User: Which surface does this minibinder cover? Its target is bacterial triosephosphate isomerase, a glycolytic enzyme.

Target sequence: MKTIIGNWKMNPGTFIEAKRLFEATKKIPTNSKKVELIIAPPHMFLRELSKGYRGTRIEFAAQDISRDQEGSHTGETSATQVHDTGSTHVIIGHAERRALGENEEDIHAKVLMALEAKLNPIIAIGESERDAHGDYIKTVRRQITTALDGIPAARFKNITIAYEPIWAIGAEHAPDAHAVHQMVLLVRKTLRDFYGEKAMKATRIVYGGSVNEENARDIFSVPELDGVLIGRASLDPIKFATIARAAAETSV

Starting binder: MSELERRVEAFLDGLERARRGEISPEEAAAPARGLRAEPSVFLDDAEMYASHLLDIASADPAAALRYFNDDGEVDVASVRRYLRRWARERGR

Modelled complex:
Amino acid sequence: MKTIIGNWKMNPGTFIEAKRLFEATKKIPTNSKKVELIIAPPHMFLRELSKGYRGTRIEFAAQDISRDQEGSHTGETSATQVHDTGSTHVIIGHAERRALGENEEDIHAKVLMALEAKLNPIIAIGESERDAHGDYIKTVRRQITTALDGIPAARFKNITIAYEPIWAIGAEHAPDAHAVHQMVLLVRKTLRDFYGEKAMKATRIVYGGSVNEENARDIFSVPELDGVLIGRASLDPIKFATIARAAAETSV
Amino acid sequence: MSELERRVEAFLDGLERARRGEISPEEAAAPARGLRAEPSVFLDDAEMYASHLLDIASADPAAALRYFNDDGEVDVASVRRYLRRWARERGR
């Protein structure tokens, strides 16, 4: 089974548009044995979309949470509040958040808050632009080990690693299936080396880079890849349906 | 010496020349363009680093130069040995 995570980011601007997009997304034909859909709408729309959905085929995620359980954190959203919406997942450590100054300690604290609130963290990793001068393998390994520090092996079944290779930023071509596979193996080796084989086997790994009609089939054919985390294409029901079809065709 | 072996030697030599400022990162990476080590269970760090170096060189030659010469995290001699062995075995 392949997992497709649609990160809507700060789009669309109104609930009417968000509902229309969600209704179109619901119509995408998927086999629940082959494809799992997770949607991360803006927080303002999360509860109404989640609570209004009667099916079980689509799950919901928050795009971020506070590193704190509660208190004087104006403008933030707690993991408990996200769980109360009916959401099952949360995206943590997205590159856009890191670019605004989110650090590895923040990400670790958020992972702990998510797990405590019975949410499944989707942890985004990859070198930032500032880290492109160094060994990106060392950076990726440090991001994983810091985010997951002290987490018991039994909890790794609740963890998804979303990987986006930084060396693809500014490159002439997007990473192909071979490059994605090498990075999946890097993540898996890191998990095994630091947390053991059970943790490695329990953790889902998704590709967080660009996915389109031209590369979707090749990306989903990558061994040990569990799915994708998609931004812009999740806002276009036709593109999203194409990606979902590719996932279903390559699922075994 | 096979064509693959010649390309790997030119690539490794080119990386050293680019570090000295003699050629550009693009010129250093050109011999390795399109070369791919098959994904495998990585047995050690040299194999892992060497496999990724070929992909990096194709995608971002400047990053490949920085990666290959990063302070102490990459055992350059072991990566050279792996790539030479890899090329010899595939070039037959």
């Amino acid at each position: 089974m392949k997992t497709i995570i649609g990160n809507w980011k700060m789009n669309p601007g109104t609930f009417i548009e968000a509902k229309r997009l969600f209704e179109a997304t619901k119509k995408i034909p998927t086999n629940s044995k082959k494809v799992e859909l997770i949607i991360a709408p803006p927080h303002m729309f999360l509860r109404e979309l989640s609570k209004g959905y009667r099916g079980t085929r689509i799950e919901f995620a928050a795009q971020d949470i506070s590193r704190d359980q509660e208190g004087s954190h104006t403008g933030e959203t707690s993991a408990t509040q996200v769980h109360d919406t009916g959401s099952t997942h949360v995206i943590i450590g997205h590159a856009e958040r890191r670019a605004l100054g989110e650090n590895e300690e923040d990400i670790h604290a958020k992972v702990l808050m998510a797990l405590e609130a019975k949410l499944n963290p989707i942890i985004a990793i990859g070198e930032s632009e500032r880290d492109a001068h160094g060994d990106y393998i060392k950076t990726v390994r440090r991001q994983i080990t810091t985010a997951l520090d002290g987490i018991p092996a039994a909890r790794f079944k609740n963890i998804t690693i979303a990987y986006e290779p930084i060396w693809a930023i500014g490159a002439e071509h997007a990473p192909d299936a071979h490059a994605v596979h090498q990075m999946v193996l890097l993540v898996r080796k890191t998990l095994r080396d630091f947390y053991g084989e059970k943790a490695m086997k329990a953790t889902r790994i998704v590709y967080g880079g660009s996915v389109n009609e031209e590369n979707a089939r090749d990306i989903f054919s990558v061994p040990e890849l569990d799915g994708v985390l998609i931004g812009r294409a999740s806002l276009d029901p036709i593109k999203f349906a194409t990606i979902a079809r590719a996932a279903a065709e390559t699922s075994v | 010496m096979s064509e693959l072996e010649r390309r790997v030697e030119a690539f490794l030599d080119g990386l050293e020349r680019a570090r000295r400022g003699e050629i550009s990162p693009e010129e250093a990476a050109a011999p390795a363009r399109g070369l791919r080590a098959e994904p495998s269970v990585f047995l050690d760090d040299a194999e892992m680093y060497a496999s990724h170096l070929l992909d990096i060189a194709s995608a971002d030659p400047a990053a490949a130069l920085r990666y290959f010469n990063d302070d102490g995290e990459v055992d350059v001699a072991s990566v050279r040995r792996y790539l030479r062995r890899w090329a010899r075995e595939r070039g037959r």

Advisor: The site is a patch of helices and neighbouring loops in the enzyme's C-terminal half, though the starting binder has no reliably predicted placement. All structures and binding outcomes here are computed estimates, and none has been measured. Each variant mutates the reference, meaning the best binder so far.

User: How does Arg19Lys with Asp55Tyr stack up against the starting binder?

Advisor: Ahead of it in predicted binding, so this becomes the reference. The binder now has a defined position, with Tyr55 in its third helix resting on target Ala179. Lys19, in the first helix, makes no lasting contact. An aromatic ring plausibly covers alanine better than a carboxylate does, but neither mutation is tested alone.

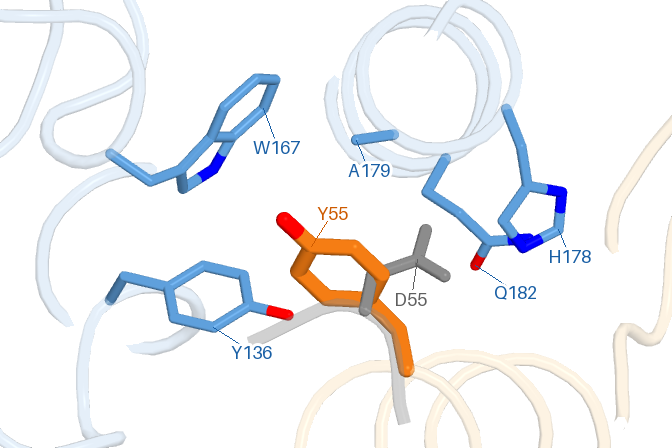
Asp55Tyr near target Tyr136, Trp167, His178, Ala179 and Gln182, with the old side chain gray, the new one orange and target residues blue. These views use one predicted model apiece and draw its polar contacts as dashes; only those that persist from model to model count as bonds in the text.

User: Suppose Val41Gln, Tyr49Arg and Tyr67Gln were present. Would this be a poorer binder?

Advisor: Yes, a poorer one by prediction. In the reference, loop residue Val41 grazes target Leu185 and Arg192, while Tyr49 and Tyr67, on the third and fourth helices, lie against target Ile137. The variant has no reliable placement, so its contacts cannot explain the loss.

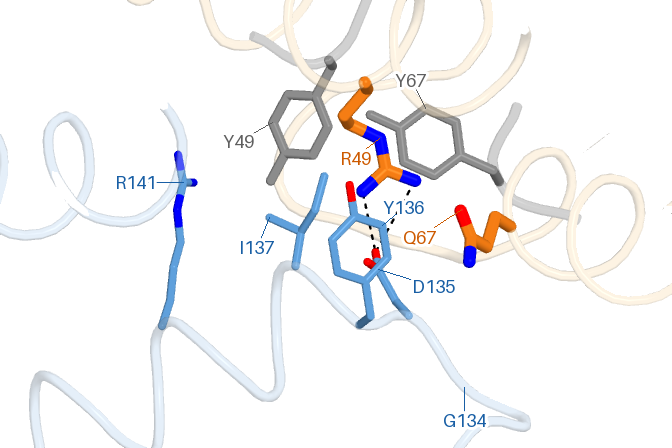
Tyr67Gln and Tyr49Arg near target Asp135, Tyr136, Ile137 and Arg141.

User: Is Glu38Gln with His52Tyr a gain-of-affinity change?

Advisor: No, predicted affinity falls sharply and the placement becomes uncertain. Loop residue Glu38 hydrogen-bonds to target His178. His52, in the third helix, hydrogen-bonds to target Tyr136 and nestles against Ile137 and Gln182. Tyrosine may be too large there, though Gln38 could also be responsible.

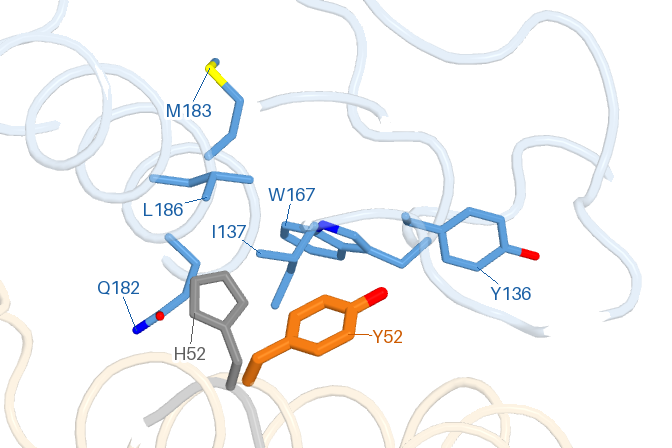
His52Tyr among target Tyr136, Ile137, Trp167 and Gln182.

User: How do Val41Gln and Tyr49Arg compare with the reference when Tyr67 stays?

Advisor: Far behind it in modelled binding, again without a dependable placement. Keeping Tyr67 against target Ile137 does not rescue the pair, and the earlier variant with Gln67 loses less.

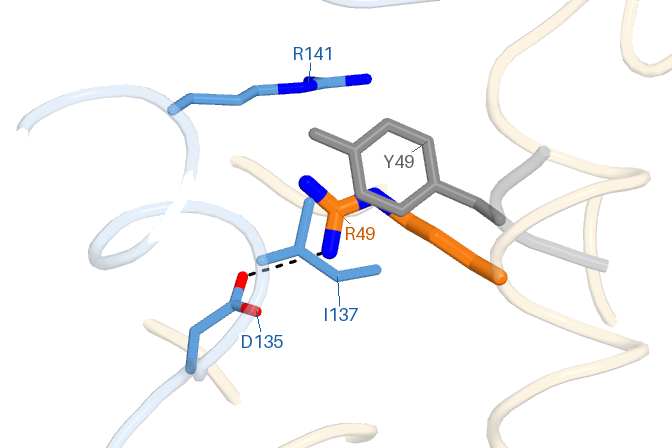
Tyr49Arg beside target Asp135, Ile137 and Arg141.

User: Would Ala37Leu, Ser40Val, Tyr49Arg and Tyr67Gln together make a poorer binder?

Advisor: No, a better one is predicted, and all four carry forward. The binder shifts. Arg49 keeps contact with target Ile137 and adds a salt bridge to Asp135. Gln67 leaves Ile137 to lie on target Tyr136 and hydrogen-bond to the Ala132 backbone.

In the binder's loop, the backbone hydrogen bond from position 37 moves from target Gln182 to His178, and Val40, like the serine, only brushes Leu185. Glu38 loses target His178, Pro39 settles on His178 and His181, and Phe42 trades Leu185 for Arg192. Arg49 and Gln67 also appear in a losing variant, so their value seems to depend on context.

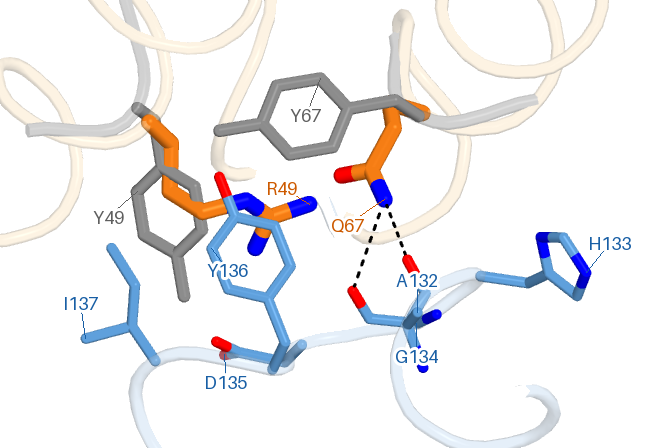
Tyr67Gln and Tyr49Arg near target Ala132, Asp135, Tyr136 and Ile137, with the old binder laid onto the new pose.

User: Do Leu37Glu, Pro39Leu, Asp45Glu and Arg49Ala raise affinity?

Advisor: No, computed affinity drops steeply, leaving no clear binding position. Alanine cannot keep Arg49's salt bridge, and Pro39 no longer supplies its rigid ring to the target's histidines. Glu45 retains the charge that pairs Asp45, in the third helix, with target Arg141, but is longer. Any of these, or Glu37, could contribute.

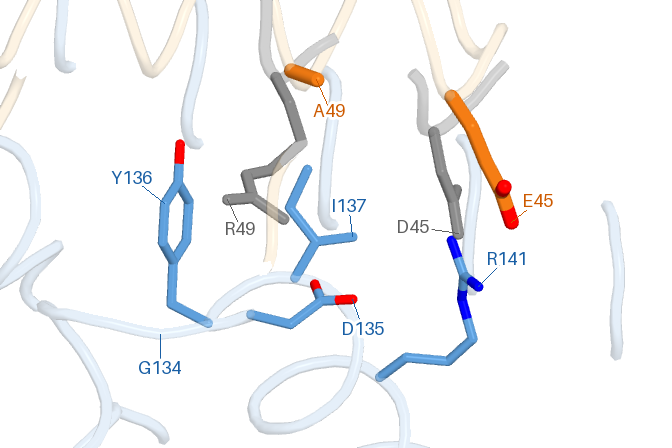
Asp45Glu and Arg49Ala near target Asp135, Ile137 and Arg141, with the variant laid onto the earlier pose.

User: Where does the Phe42Glu, Leu43Trp and Asp45Tyr variant stand against the reference?

Advisor: Far behind in predicted binding, with no settled placement. Loop residue Phe42 lies across target Lys189, Arg192 and Met200, while Leu43 just reaches Lys189. Glutamate might seem suited to those basic residues, but their long carbon stems and the methionine may prefer a ring. Losing Asp45's charge and adding a bulky tryptophan are other possible causes.

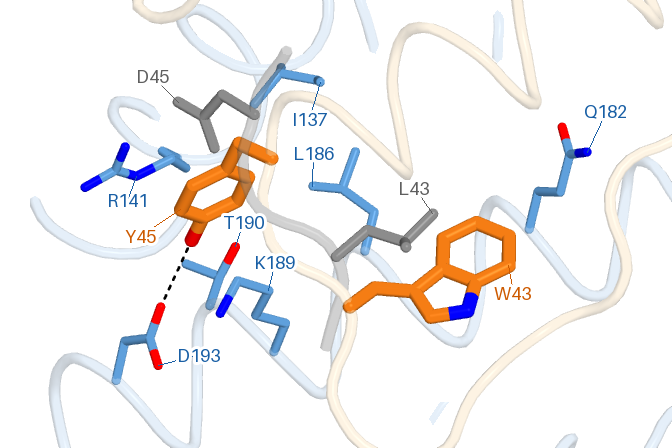
Asp45Tyr and Leu43Trp near target Arg141, Leu186, Lys189 and Asp193.

User: Suppose Tyr55Ser, Ile56Lys and Ala59Gly were present. Would binding suffer?

Advisor: Yes, badly, according to a prediction that cannot place the binder with confidence. All three sit in the third helix. Tyr55 covers target Ala168, Asp176 and Ala179 and hydrogen-bonds to the Asp176 backbone. Ile56 leans on target Trp167, and Ala59 skims the nearby loop. The mutations probably strip away nonpolar packing, and glycine may loosen the helix.

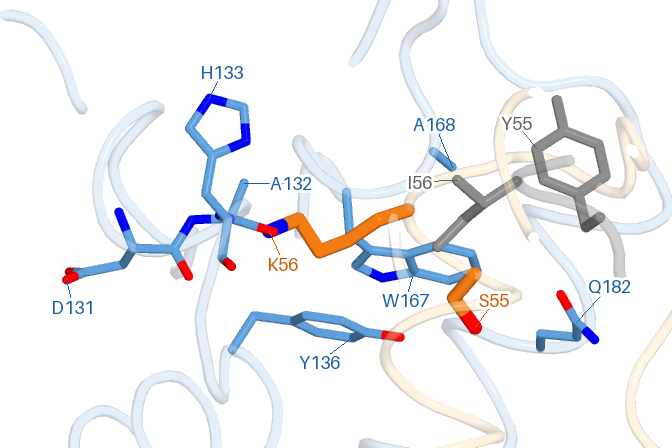
Tyr55Ser and Ile56Lys near target Tyr136, Trp167 and Ala168, with the variant laid onto the earlier pose.

User: Is there an affinity gain from Pro39Gly, Met48Glu, His52Asn and Glu73Arg?

Advisor: No, a large loss is expected, and the placement is unresolved. Met48, in the third helix, sits against target Ile137 and Leu186, an unpromising spot for a charge. His52, now touching target Tyr136, Trp167 and Gln182, loses its ring, as does Pro39. Arg73 could relieve the repulsion between loop residue Glu73 and target Asp135, but any benefit is hidden.

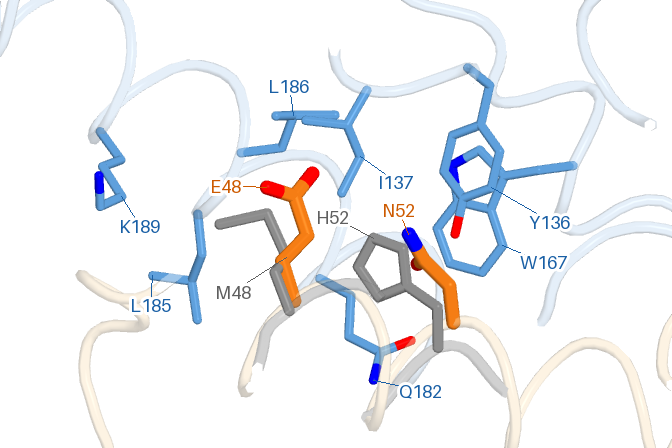
His52Asn and Met48Glu near target Tyr136, Ile137, Trp167 and Leu186, with the variant laid onto the earlier pose.

User: How do Pro31Ala, Leu37Gln, Arg49Leu and His52Leu stack up?

Advisor: Far behind the reference in computed binding, with no trustworthy position. Pro31, in the second helix, has no stable target contact, and Leu37 bonds through its backbone. The likelier causes are the new leucines, which can neither pair with target Asp135 nor hydrogen-bond to Tyr136 through their side chains.

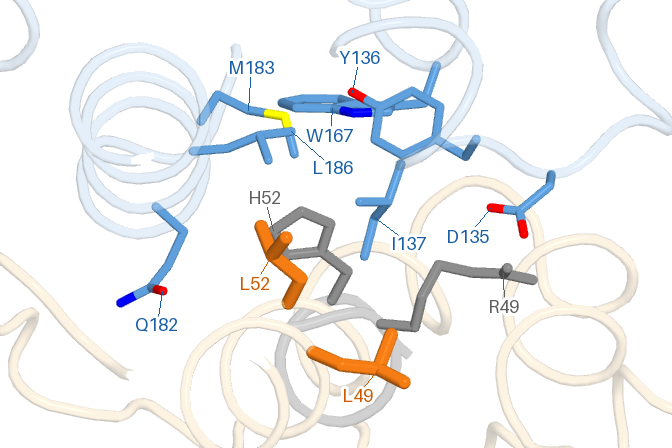
His52Leu and Arg49Leu near target Asp135, Tyr136, Ile137 and Trp167.

User: Would Val40Ser with Leu43Ile make this a poorer binder?

Advisor: Yes, a poorer one in the prediction, though it keeps a defined position. Ser40 still brushes target Leu185, and Ile43 grazes Lys189 and now Arg192. Elsewhere, Asp45 gains a salt bridge to target Lys189 but nears the like-charged Asp193, and Met48 gains contact with Lys189. Phe42 loses target Arg192 and Met200, and Tyr55 loses its hydrogen bond. These indirect losses may outweigh the gains.

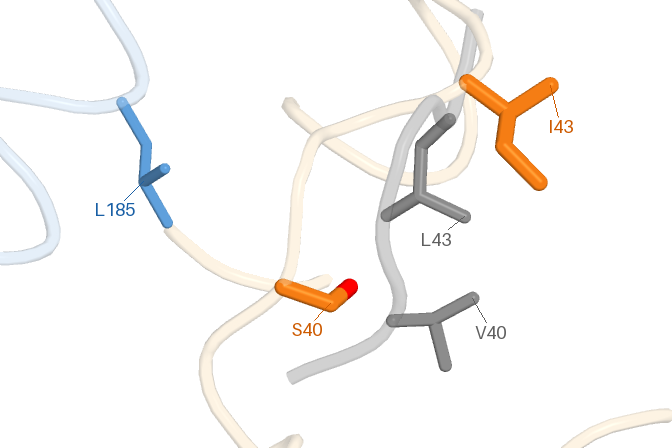
Leu43Ile and Val40Ser with target Leu185, the old binder laid onto the new pose.

User: Does Phe42Pro with Asp45Glu improve affinity?

Advisor: No, it greatly reduces predicted affinity, and no firm placement remains. Proline is unlikely to span target Lys189, Arg192 and Met200 as Phe42 does. Glu45 may also misalign the salt bridge to Arg141, although it is never tested alone.

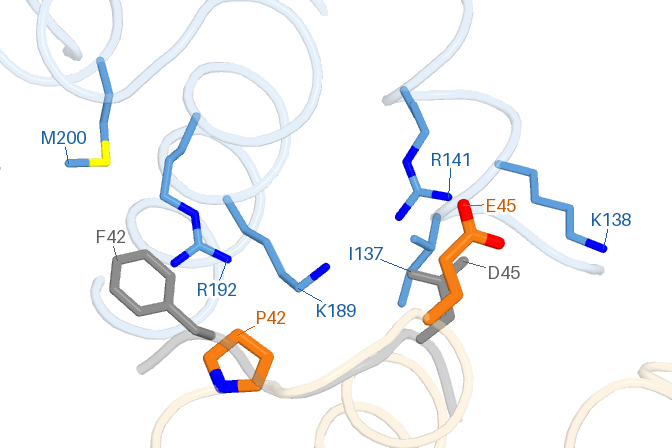
Phe42Pro and Asp45Glu near target Arg141, Lys189, Arg192 and Met200, with the variant laid onto the earlier pose.

User: How does the Phe42Met, Arg49Leu, His52Ser and Arg66Gln variant compare?

Advisor: Its modelled binding is far behind the reference's, and its position is uncertain. It gives up the rings of Phe42 and His52 and the charge of Arg49. It also alters Arg66, which reaches from the fourth helix to hydrogen-bond with target His133. The blame cannot be divided.

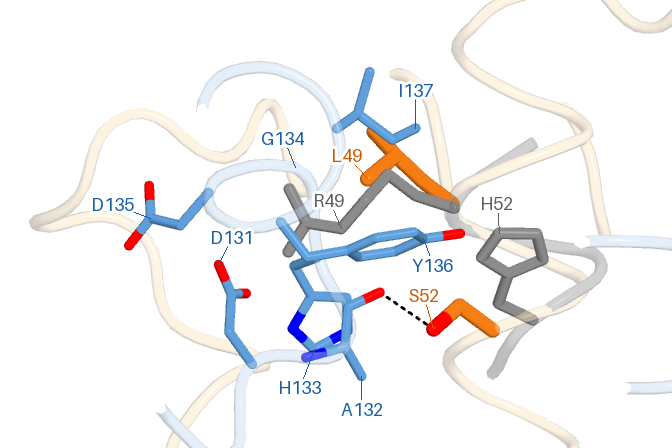
His52Ser and Arg49Leu near target His133, Asp135, Tyr136 and Ile137.

User: Suppose Arg36Gln and Gln67Met were present. Would the binder be poorer?

Advisor: Yes, it is predicted to be much poorer, with no convincing placement. Loop residue Arg36 lies on target His178 and forms a salt bridge with Asp176, which neutral glutamine cannot do. Methionine lacks the amide that links Gln67 to the target's Ala132 backbone. Either loss could matter.

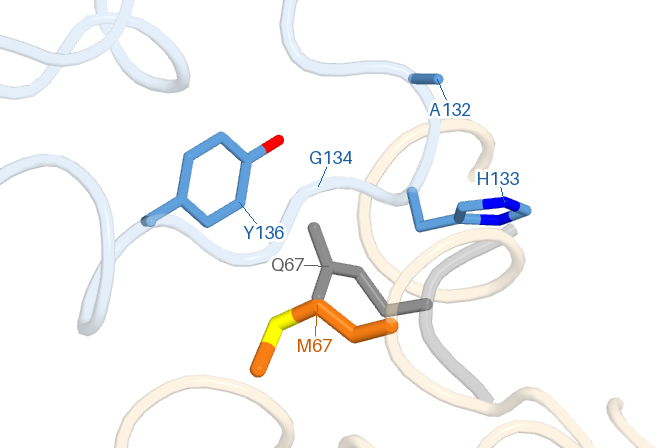
Gln67Met beside target Ala132, His133, Gly134 and Tyr136.

User: Are Val40Ile, Val41Gln and Asp60Asn a gain-of-affinity combination?

Advisor: Yes, predicted affinity improves greatly, and all three loop mutations are kept. Gln41 packs against target Leu185, which valine only grazes, perhaps thanks to its longer reach. Ile40 still just brushes Leu185, and Asn60 skims target Ala171 as well as Gly170. These modest changes do not fully explain so large a gain. Gln41 also appears in two losing variants, so it earns no sole credit.

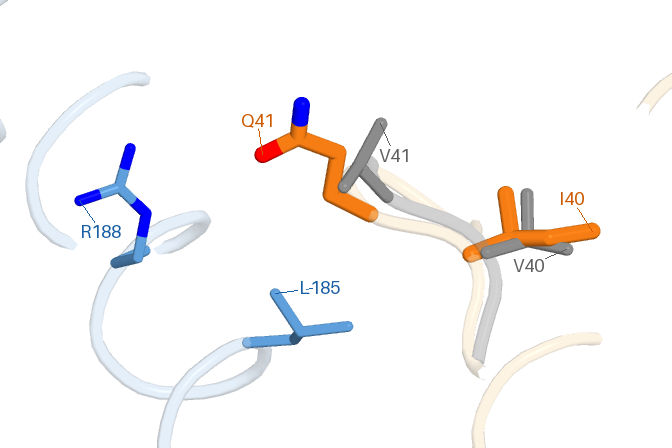
Val41Gln and Val40Ile near target Leu185 and Arg188.

User: Which design is best overall?

Advisor: That last variant, with a confidently modelled interface and far better predicted binding than the start. It carries Arg19Lys, Ala37Leu, Ser40Ile, Val41Gln, Tyr49Arg, Asp55Tyr, Asp60Asn and Tyr67Gln.

Final binder: MSELERRVEAFLDGLERAKRGEISPEEAAAPARGLRLEPIQFLDDAEMRASHLLYIASANPAAALRQFNDDGEVDVASVRRYLRRWARERGR

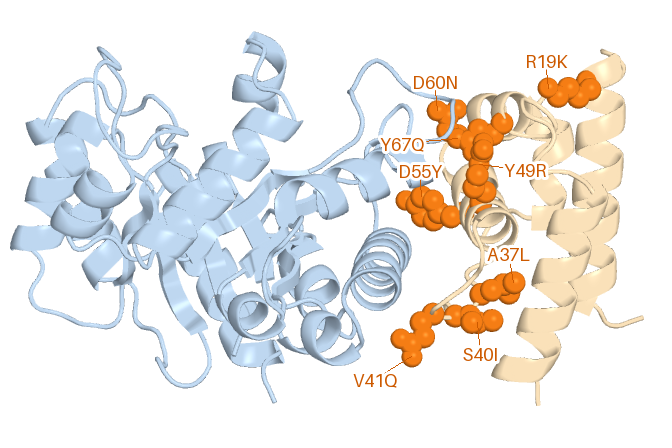
The whole final complex, with the target pale blue, the binder pale orange and side chains that differ from the start as orange spheres.

User: What does this target want from a binder?

Advisor: The predictions favor a third helix that mixes nonpolar packing with hydrogen bonds. Binder Met48 covers target Ile137 and Leu186, and Ile56 meets Trp167. His52 bonds to target Tyr136, Ser51 to Gln182, and Tyr55 to the Asp176 backbone while covering Ala168 and Ala179. Arg49 ends up packing on target Tyr136 and Ile137 without its earlier salt bridge.

Around that core, they favor binder Arg36 opposite target Asp176, Asp45 opposite Arg141, Pro39 on His178 and His181, Gln41 on Leu185, and aromatic Phe42 across Lys189, Arg192 and Met200. Binder Glu73 remains near the like-charged target Asp135.

They disfavor variants that replace Phe42, Asp45 or His52, shorten Arg49, or put charges at binder positions 48 and 56. Every mutation comes with others, so these are patterns across combinations, and no single residue is shown to be essential.